A minibinder against an Arm DNA-binding domain

The target is an Arm DNA-binding domain-containing protein from Pseudomonadota, possibly just one domain of it. All structures here are computed, as is every judgment of whether a replacement strengthens, weakens or maintains binding.

Target sequence: MRLTDIAVKNAKPSEKPTKISDGKGLYLLVHPNGSKYWQAAYRFDGKQKVYSIGTYPAVSLAEARTSLLEMKSLLASGIDPLQQKRL

Starting design: MTPEEALEKAWYKVWRMKDDPAEATPEAIREAIRAVKEAYEVLRGKVPQEWLEDLADAVRYLRRALAYGGYQDVIDAYAAVIRVIMDYEDSQ

Computed backbone of the complex, before any changes:
């Protein structure tokens, strides 16, 4: 099920971290301290990886989805998004 | 224990070490290994073999972290566990 702007805004921290999927590997990590992080799980050259997009609300849901598409474009071109980010 | 509960436990044990490198003590790494192995056994016969291989990778990374102290192996274990969780959630 995909997230909505309201669900992201209203996501509450708990004693343990929670993760809420938006689909296609994108998820919101809600840290116990209240911080909300956009992360994307992916695979490159058979190895599992996690790409950090940014923090909500500085990065909106729409912006996180745009960043995910950019990440997937790099994957389709054979480029590891983490390696490109470091350049 | 349900597959979801087992995966969440394994994820949390690895997440805390990834979130704060100071938490990656030998005992915390051993606890994470136990939790990932438990998730492996709970999911055995219920999920595609590829997902079990990802959990086995996570155990291998954590054993290397325990033996050599490398933080990159904790990061790799985290990625392997979260990958299985995302696939599991997408399959439900």
């Amino acid at each position: 099920m995909r997230l909505t702007d309201i669900a992201v805004k209203n996501a509450k921290p708990s004693e343990k971290p929670t993760k809420i999927s938006d689909g296609k590997g994108l998820y919101l990590l809600v840290h116990p301290n209240g911080s909300k992080y956009w992360q994307a799980a992916y695979r490159f050259d058979g190895k599992q990886k996690v790409y950090s997009i940014g923090t909500y609300p500085a990065v909106s849901l729409a912006e996180a989805r745009t960043s995910l598409l950019e990440m997937k474009s790099l994957l389709a071109s054979g480029i590891d998004p983490l390696q490109q980010k470091r350049l | 224990m349900t597959p979801e509960e087992a995966l969440e436990k394994a994820w949390y044990k690895v997440w805390r070490m990834k979130d704060d490198p100071a938490e990656a003590t030998p005992e915390a790494i051993r606890e994470a290994i136990r939790a990932v192995k438990e998730a492996y056994e709970v999911l055995r016969g219920k999920v595609p073999q590829e997902w079990l291989e990802d959990l086995a990778d996570a155990v291998r990374y954590l054993r290397r972290a325990l033996a050599y102290g490398g933080y990159q192996d904790v990061i790799d274990a985290y990625a392997a566990v979260i990958r299985v969780i995302m696939d599991y959630e997408d399959s439900q």

The helical binder lies across the target's strands and neighboring loops. On its helix 1, Trp11, Tyr12 and Trp15 surround target Pro17, while Glu8 pairs with target Lys19 and Asp19 hydrogen-bonds to target His31. Helix 3 presents Glu50, Asp54 and Asp57 to target Arg43 and Gln48. Helix 4 runs across the strands, from target Lys47 to Tyr27 and Lys19. Each design below is compared with the parent, the best design up to that point.

Design 1. Trp11Gly + Trp15Met scores far below the parent. The binder's Trp11 rests on target Pro17, Lys19 and Leu29, and its Trp15 on Pro17, His31 and Pro32. The variant has no reliable predicted pose. Broad aromatic rings stack well against proline, and glycine and methionine probably leave this patch poorly covered, though the loss cannot be divided between them.

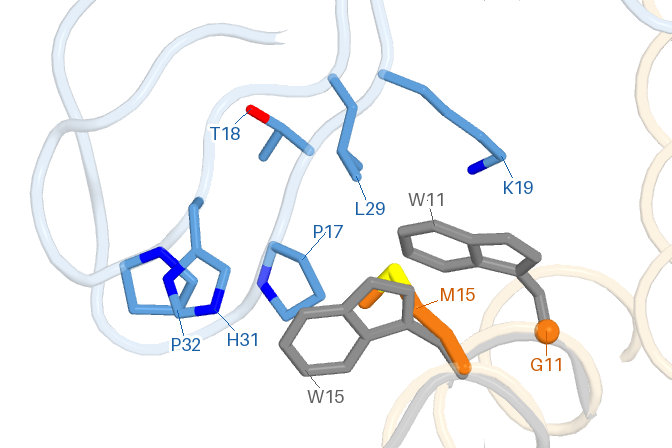
Trp11Gly + Trp15Met overlaid on the parent's pose near target Pro17, Lys19, Leu29 and His31, with old side chains gray, new ones orange and target residues blue. These views use one predicted model apiece and draw its polar contacts as dashes; a bond that most other predictions lack is treated as absent in the text.

Design 2. Glu8Gln + Glu50Gln falls far below the parent. These glutamates form salt bridges with target Lys19 and Arg43, respectively, and with both neutralized the binder cannot be placed with confidence. Glutamine keeps the shape but not the charge, which suggests that at least one of these charges matters here.

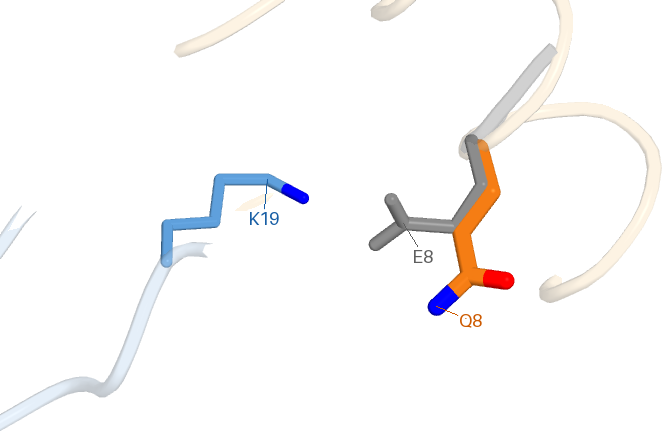
Glu8Gln beside target Lys19, overlaid on the parent's pose.

Design 3. Arg83Tyr scores far above the parent and is carried forward. The arginine touches target Gln48 but brings its positive charge close to target Arg43. Tyrosine keeps the Gln48 contact and also lies against Ala41, Tyr42 and Arg43. The gain plausibly comes from both relieving repulsion and covering more of the strand with a flat ring.

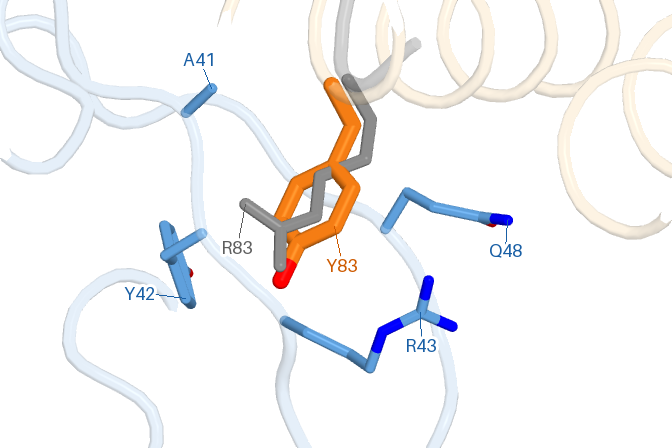
Arg83Tyr with target Ala41, Tyr42, Arg43 and Gln48.

Design 4. Glu50Arg scores above the parent and is also kept. With Tyr83 in place, the binder's Glu50 no longer holds a steady contact with the target, so there is no salt bridge to lose. The new arginine sits near target Arg43, a pairing of like charges that would ordinarily be unfavorable. The contacts do not explain this gain.

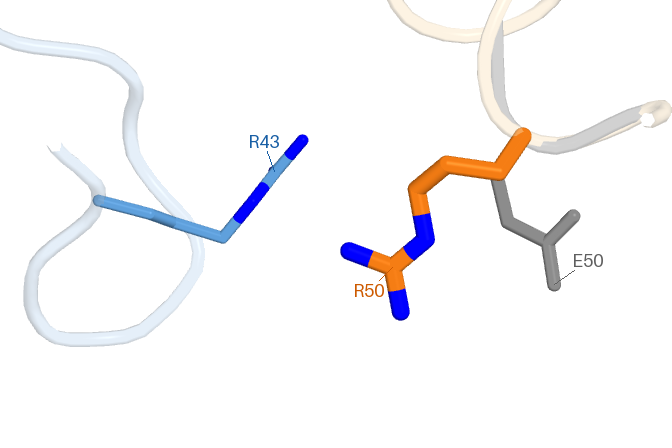
Glu50Arg beside target Arg43.

Design 5. Tyr61Ser + Ala79Gly lands far below the parent. The binder's Tyr61 only grazes target Lys47 and Gln48, and serine loses even that. Ala79 fits against target Gln48 and Lys49, whereas glycine merely brushes Gln48 and Val50. A new contact between binder Trp11 and target Thr18 does not compensate. Lost packing and glycine's tendency to loosen helices are likely causes, but neither replacement is tested alone.

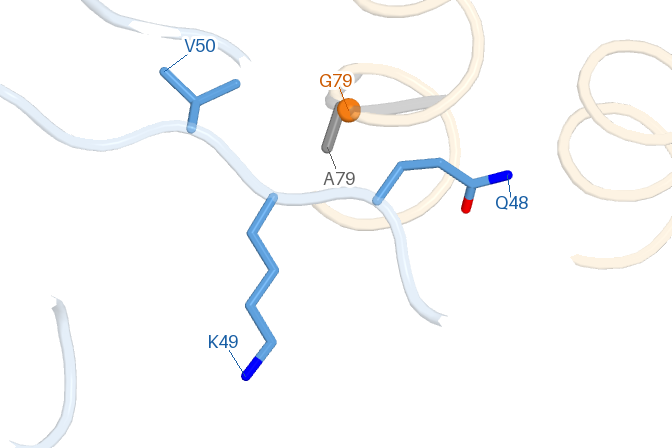
Ala79Gly with target Gln48, Lys49 and Val50.

Design 6. With Ile82Arg, the design scores far below the parent. Isoleucine nestles against target Lys19 and Tyr27, and arginine leaves no dependable pose. A long, positive side chain probably suits neither the close nonpolar fit nor the neighboring lysine.

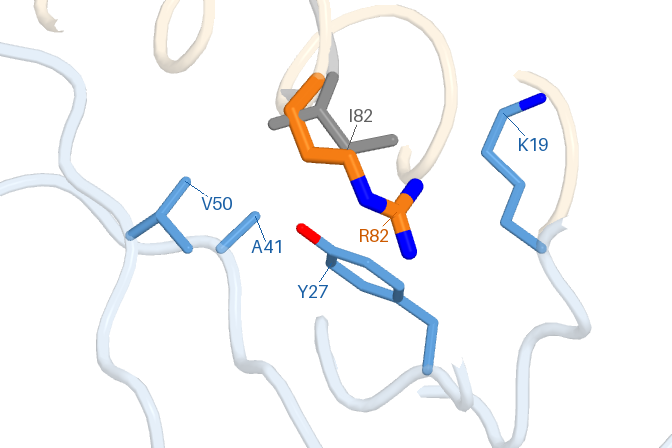
Ile82Arg overlaid on the parent's pose, with target Lys19, Tyr27, Ala41 and Val50.

Design 7. Asp19Ser + Tyr78Arg comes in far below the parent. The binder's Asp19 hydrogen-bonds to target His31, while its Tyr78 hydrogen-bonds to target Tyr27 and leans on Val50. The variant's placement is uncertain. Serine may be too short to reach the histidine, and arginine may cover the valine poorly; either could be responsible.

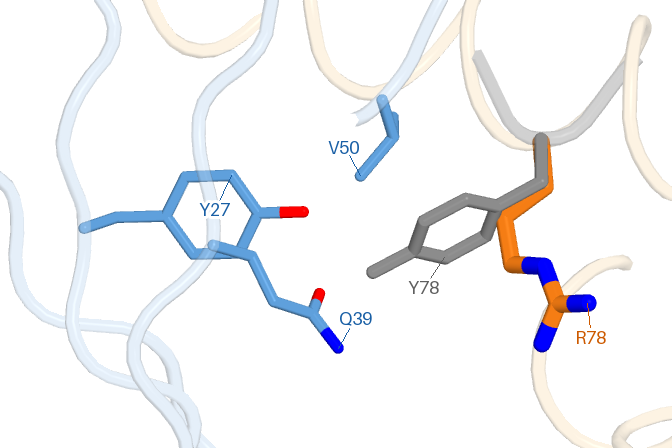
Tyr78Arg overlaid on the parent's pose, with target Tyr27, Gln39 and Val50.

Design 8. Tyr78Pro scores far below the parent. Proline keeps neither the hydrogen bond to target Tyr27 nor the packing on Val50, although binder Tyr61 picks up a hydrogen bond to target Gln48. Proline also disrupts backbone hydrogen bonding, so the drop may reflect a distorted helix 4 as well as the missing tyrosine.

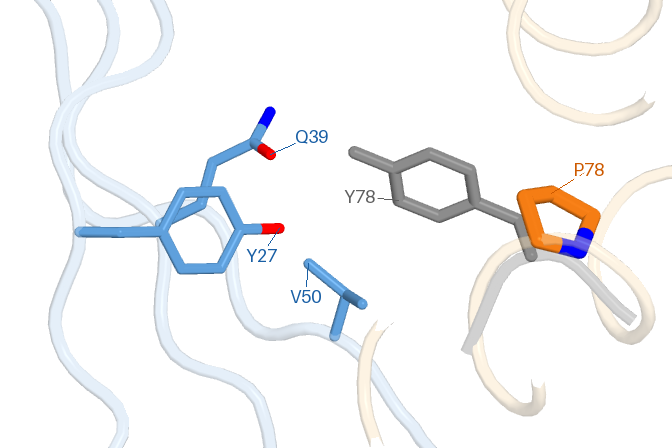
Tyr78Pro with target Tyr27, Gln39 and Val50.

Design 9. Tyr71His ends up far below the parent. Neither side chain makes a lasting contact with the target, yet binder Asp19 loses its hydrogen bond to target His31, and binder Met86 comes away from target Ser21. The effect seems indirect, perhaps through the way Tyr71 supports the binder's own fold.

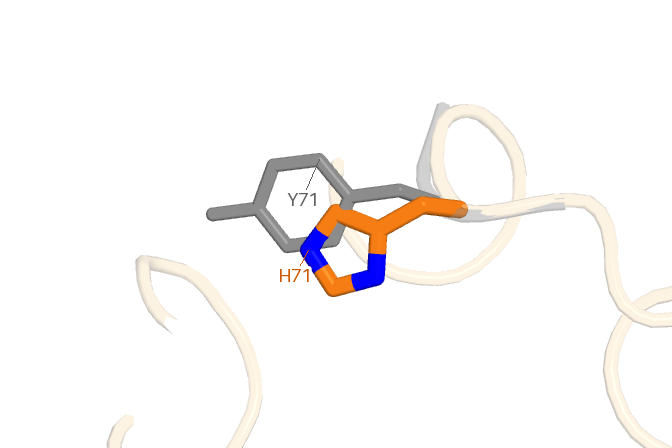
Tyr71His, with no target residue close enough to draw.

Design 10. Asp57Thr + Met86Glu scores below the parent. Threonine gives up the aspartate's hydrogen bond to target Gln48 and hardly reaches it. Methionine lies on target Ser21 and Tyr27; glutamate instead forms a salt bridge with Lys19, hydrogen-bonds to Ser21 and touches Gly25 and Tyr27. Binder Glu89 and Asp90 gain contacts nearby, but binder Asp54 stops packing against Gln48, Tyr78 loses its bond to Tyr27, and Arg50 moves away from Arg43. Gains at one end apparently fail to offset losses elsewhere, though the two replacements cannot be judged separately.

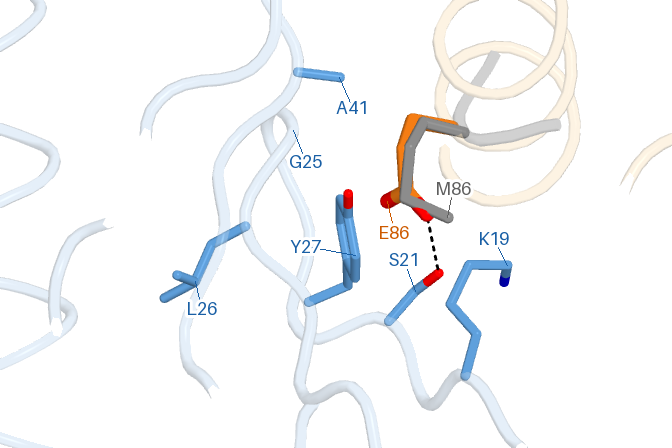
Met86Glu with target Lys19, Ser21, Gly25 and Tyr27.

Design 11. Asp76Tyr drops far below the parent. The aspartate lies against target Lys47 and forms a salt bridge with it, while the tyrosine variant yields no convincing pose. A bulky neutral ring cannot supply that charge pairing, which is the likely problem.

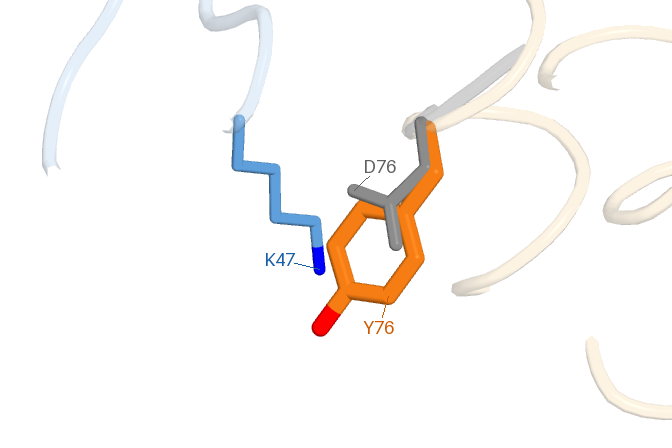
Asp76Tyr beside target Lys47, overlaid on the parent's pose.

Design 12. Asp54Val scores far below the parent. The aspartate forms a salt bridge with target Arg43 and both hydrogen-bonds to and packs against Gln48. Valine retains only the packing. Binder Asp57 and Ala80 also lose hold of Gln48, and Arg50 leaves Arg43, suggesting that Asp54 organizes this polar cluster.

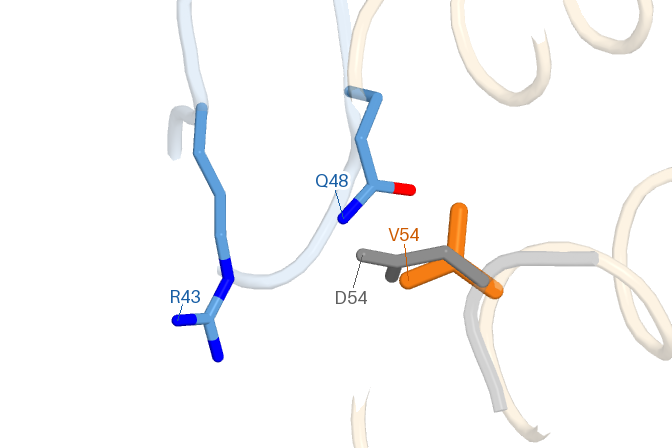
Asp54Val with target Arg43 and Gln48.

Design 13. Asp19His + Asp90Asn finishes far below the parent. The binder's Asp19 bonds to target His31, while Asp90 only skims Ser21 and the Gly23 to Gly25 turn. No trustworthy pose emerges for the variant. Losing the His31 bond, or two negative charges facing a lysine-rich surface, could explain it, but the replacements are not separated.

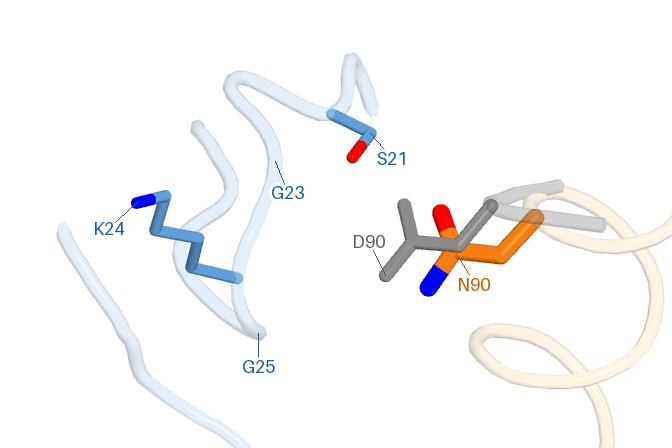
Asp90Asn with target Ser21, Gly23, Lys24 and Gly25.

Design 14. Asp57Phe + Tyr61Phe scores far below the parent. Phenylalanine cannot reproduce Asp57's hydrogen bond to target Gln48, and at position 61 it removes the hydroxyl from a ring that lightly touches Lys47 and Gln48. The binding arrangement becomes uncertain. Together, the nonpolar rings seem ill suited to this polar patch.

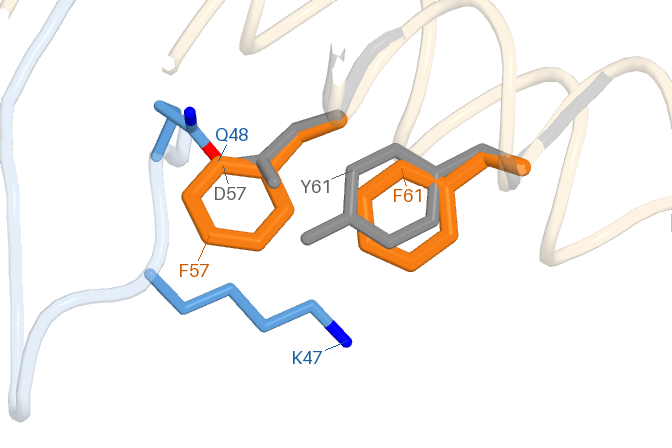
Asp57Phe + Tyr61Phe overlaid on the parent's pose, with target Lys47 and Gln48.

Design 15. Asp54Ser falls far below the parent. Serine keeps the hydrogen bond to target Gln48 but loses the packing there and the salt bridge to Arg43. Binder Tyr83 slips off target Ala41 and Tyr42, Met86 now touches Ala41, and Arg50 again leaves Arg43. Since valine keeps the packing and serine the hydrogen bond, their shared loss points to the negative charge.

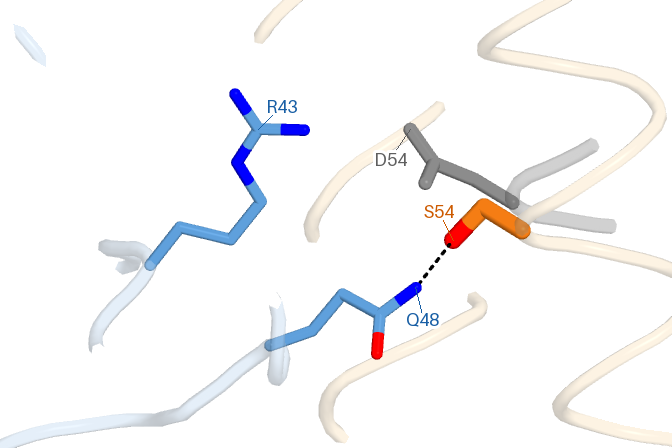
Asp54Ser with target Arg43 and Gln48.

Design 16. Ile85Lys scores far below the parent. Isoleucine rests against target Lys19, and with lysine in its place the model finds no secure pose. The replacement probably trades nonpolar packing for repulsion, as Ile82Arg may do beside the same lysine.

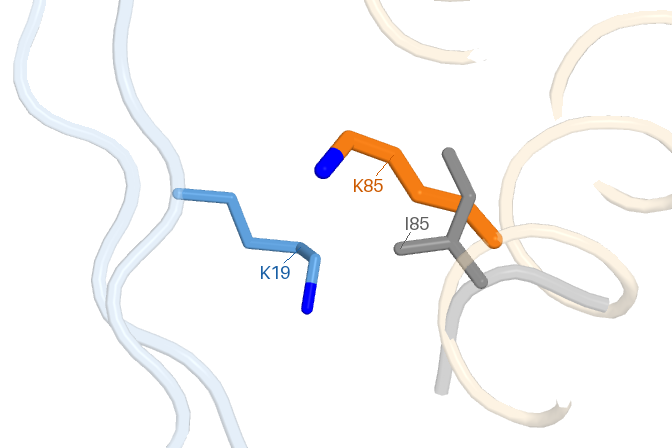
Ile85Lys beside target Lys19, overlaid on the parent's pose.

Design 17. Gln72Glu + Asp87Glu scores above the parent and is kept. Neither position steadily contacts the target before or after, but binder Asp90 gains a hydrogen bond to the backbone of target Lys24. Added negative charge or glutamate's greater helix preference over aspartate may help, though neither replacement can be credited alone.

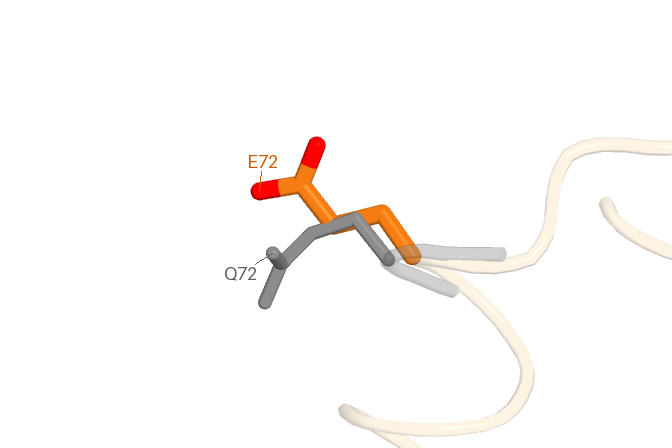
Gln72Glu, with no target residue close enough to draw.

The best design overall is Design 17, carrying Glu50Arg + Gln72Glu + Arg83Tyr + Asp87Glu. It scores far above the start, and its interface is predicted with confidence.

Final design: MTPEEALEKAWYKVWRMKDDPAEATPEAIREAIRAVKEAYEVLRGKVPQRWLEDLADAVRYLRRALAYGGYEDVIDAYAAVIYVIMEYEDSQ

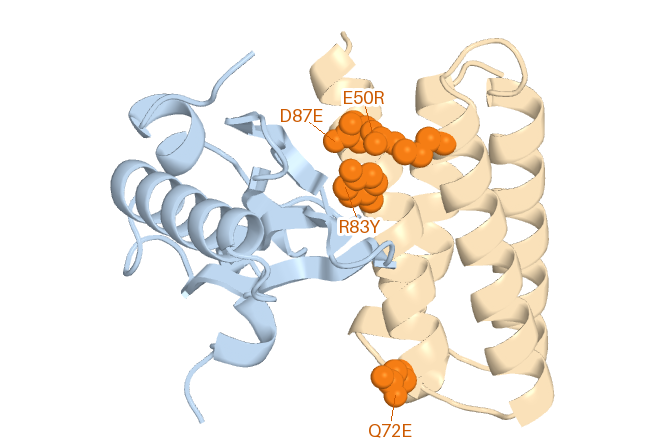
The final complex, with the target pale blue, the binder pale orange and side chains that differ from the start as orange spheres.

For this target, the predictions favor a helix 4 that covers the strands with aromatic and nonpolar side chains: Tyr83 over target Ala41 to Arg43, Tyr78 against Tyr27 and Val50, and Ile82 and Ile85 against Lys19. Around this core they favor acidic partners for the target's positive charges, particularly Asp54 for Arg43 and Asp76 for Lys47. Paired replacements give less direct support to the tryptophans at binder positions 11 and 15, and to Glu8, Asp19, Asp57 and Ala79.

The predictions disfavor positive side chains at binder positions 82, 83 and 85, neutral ones at 54 and 76, and proline at 78. Arg50 is an unexplained exception to the charge pattern. They also favor keeping Tyr71, which appears to matter without steadily touching the target.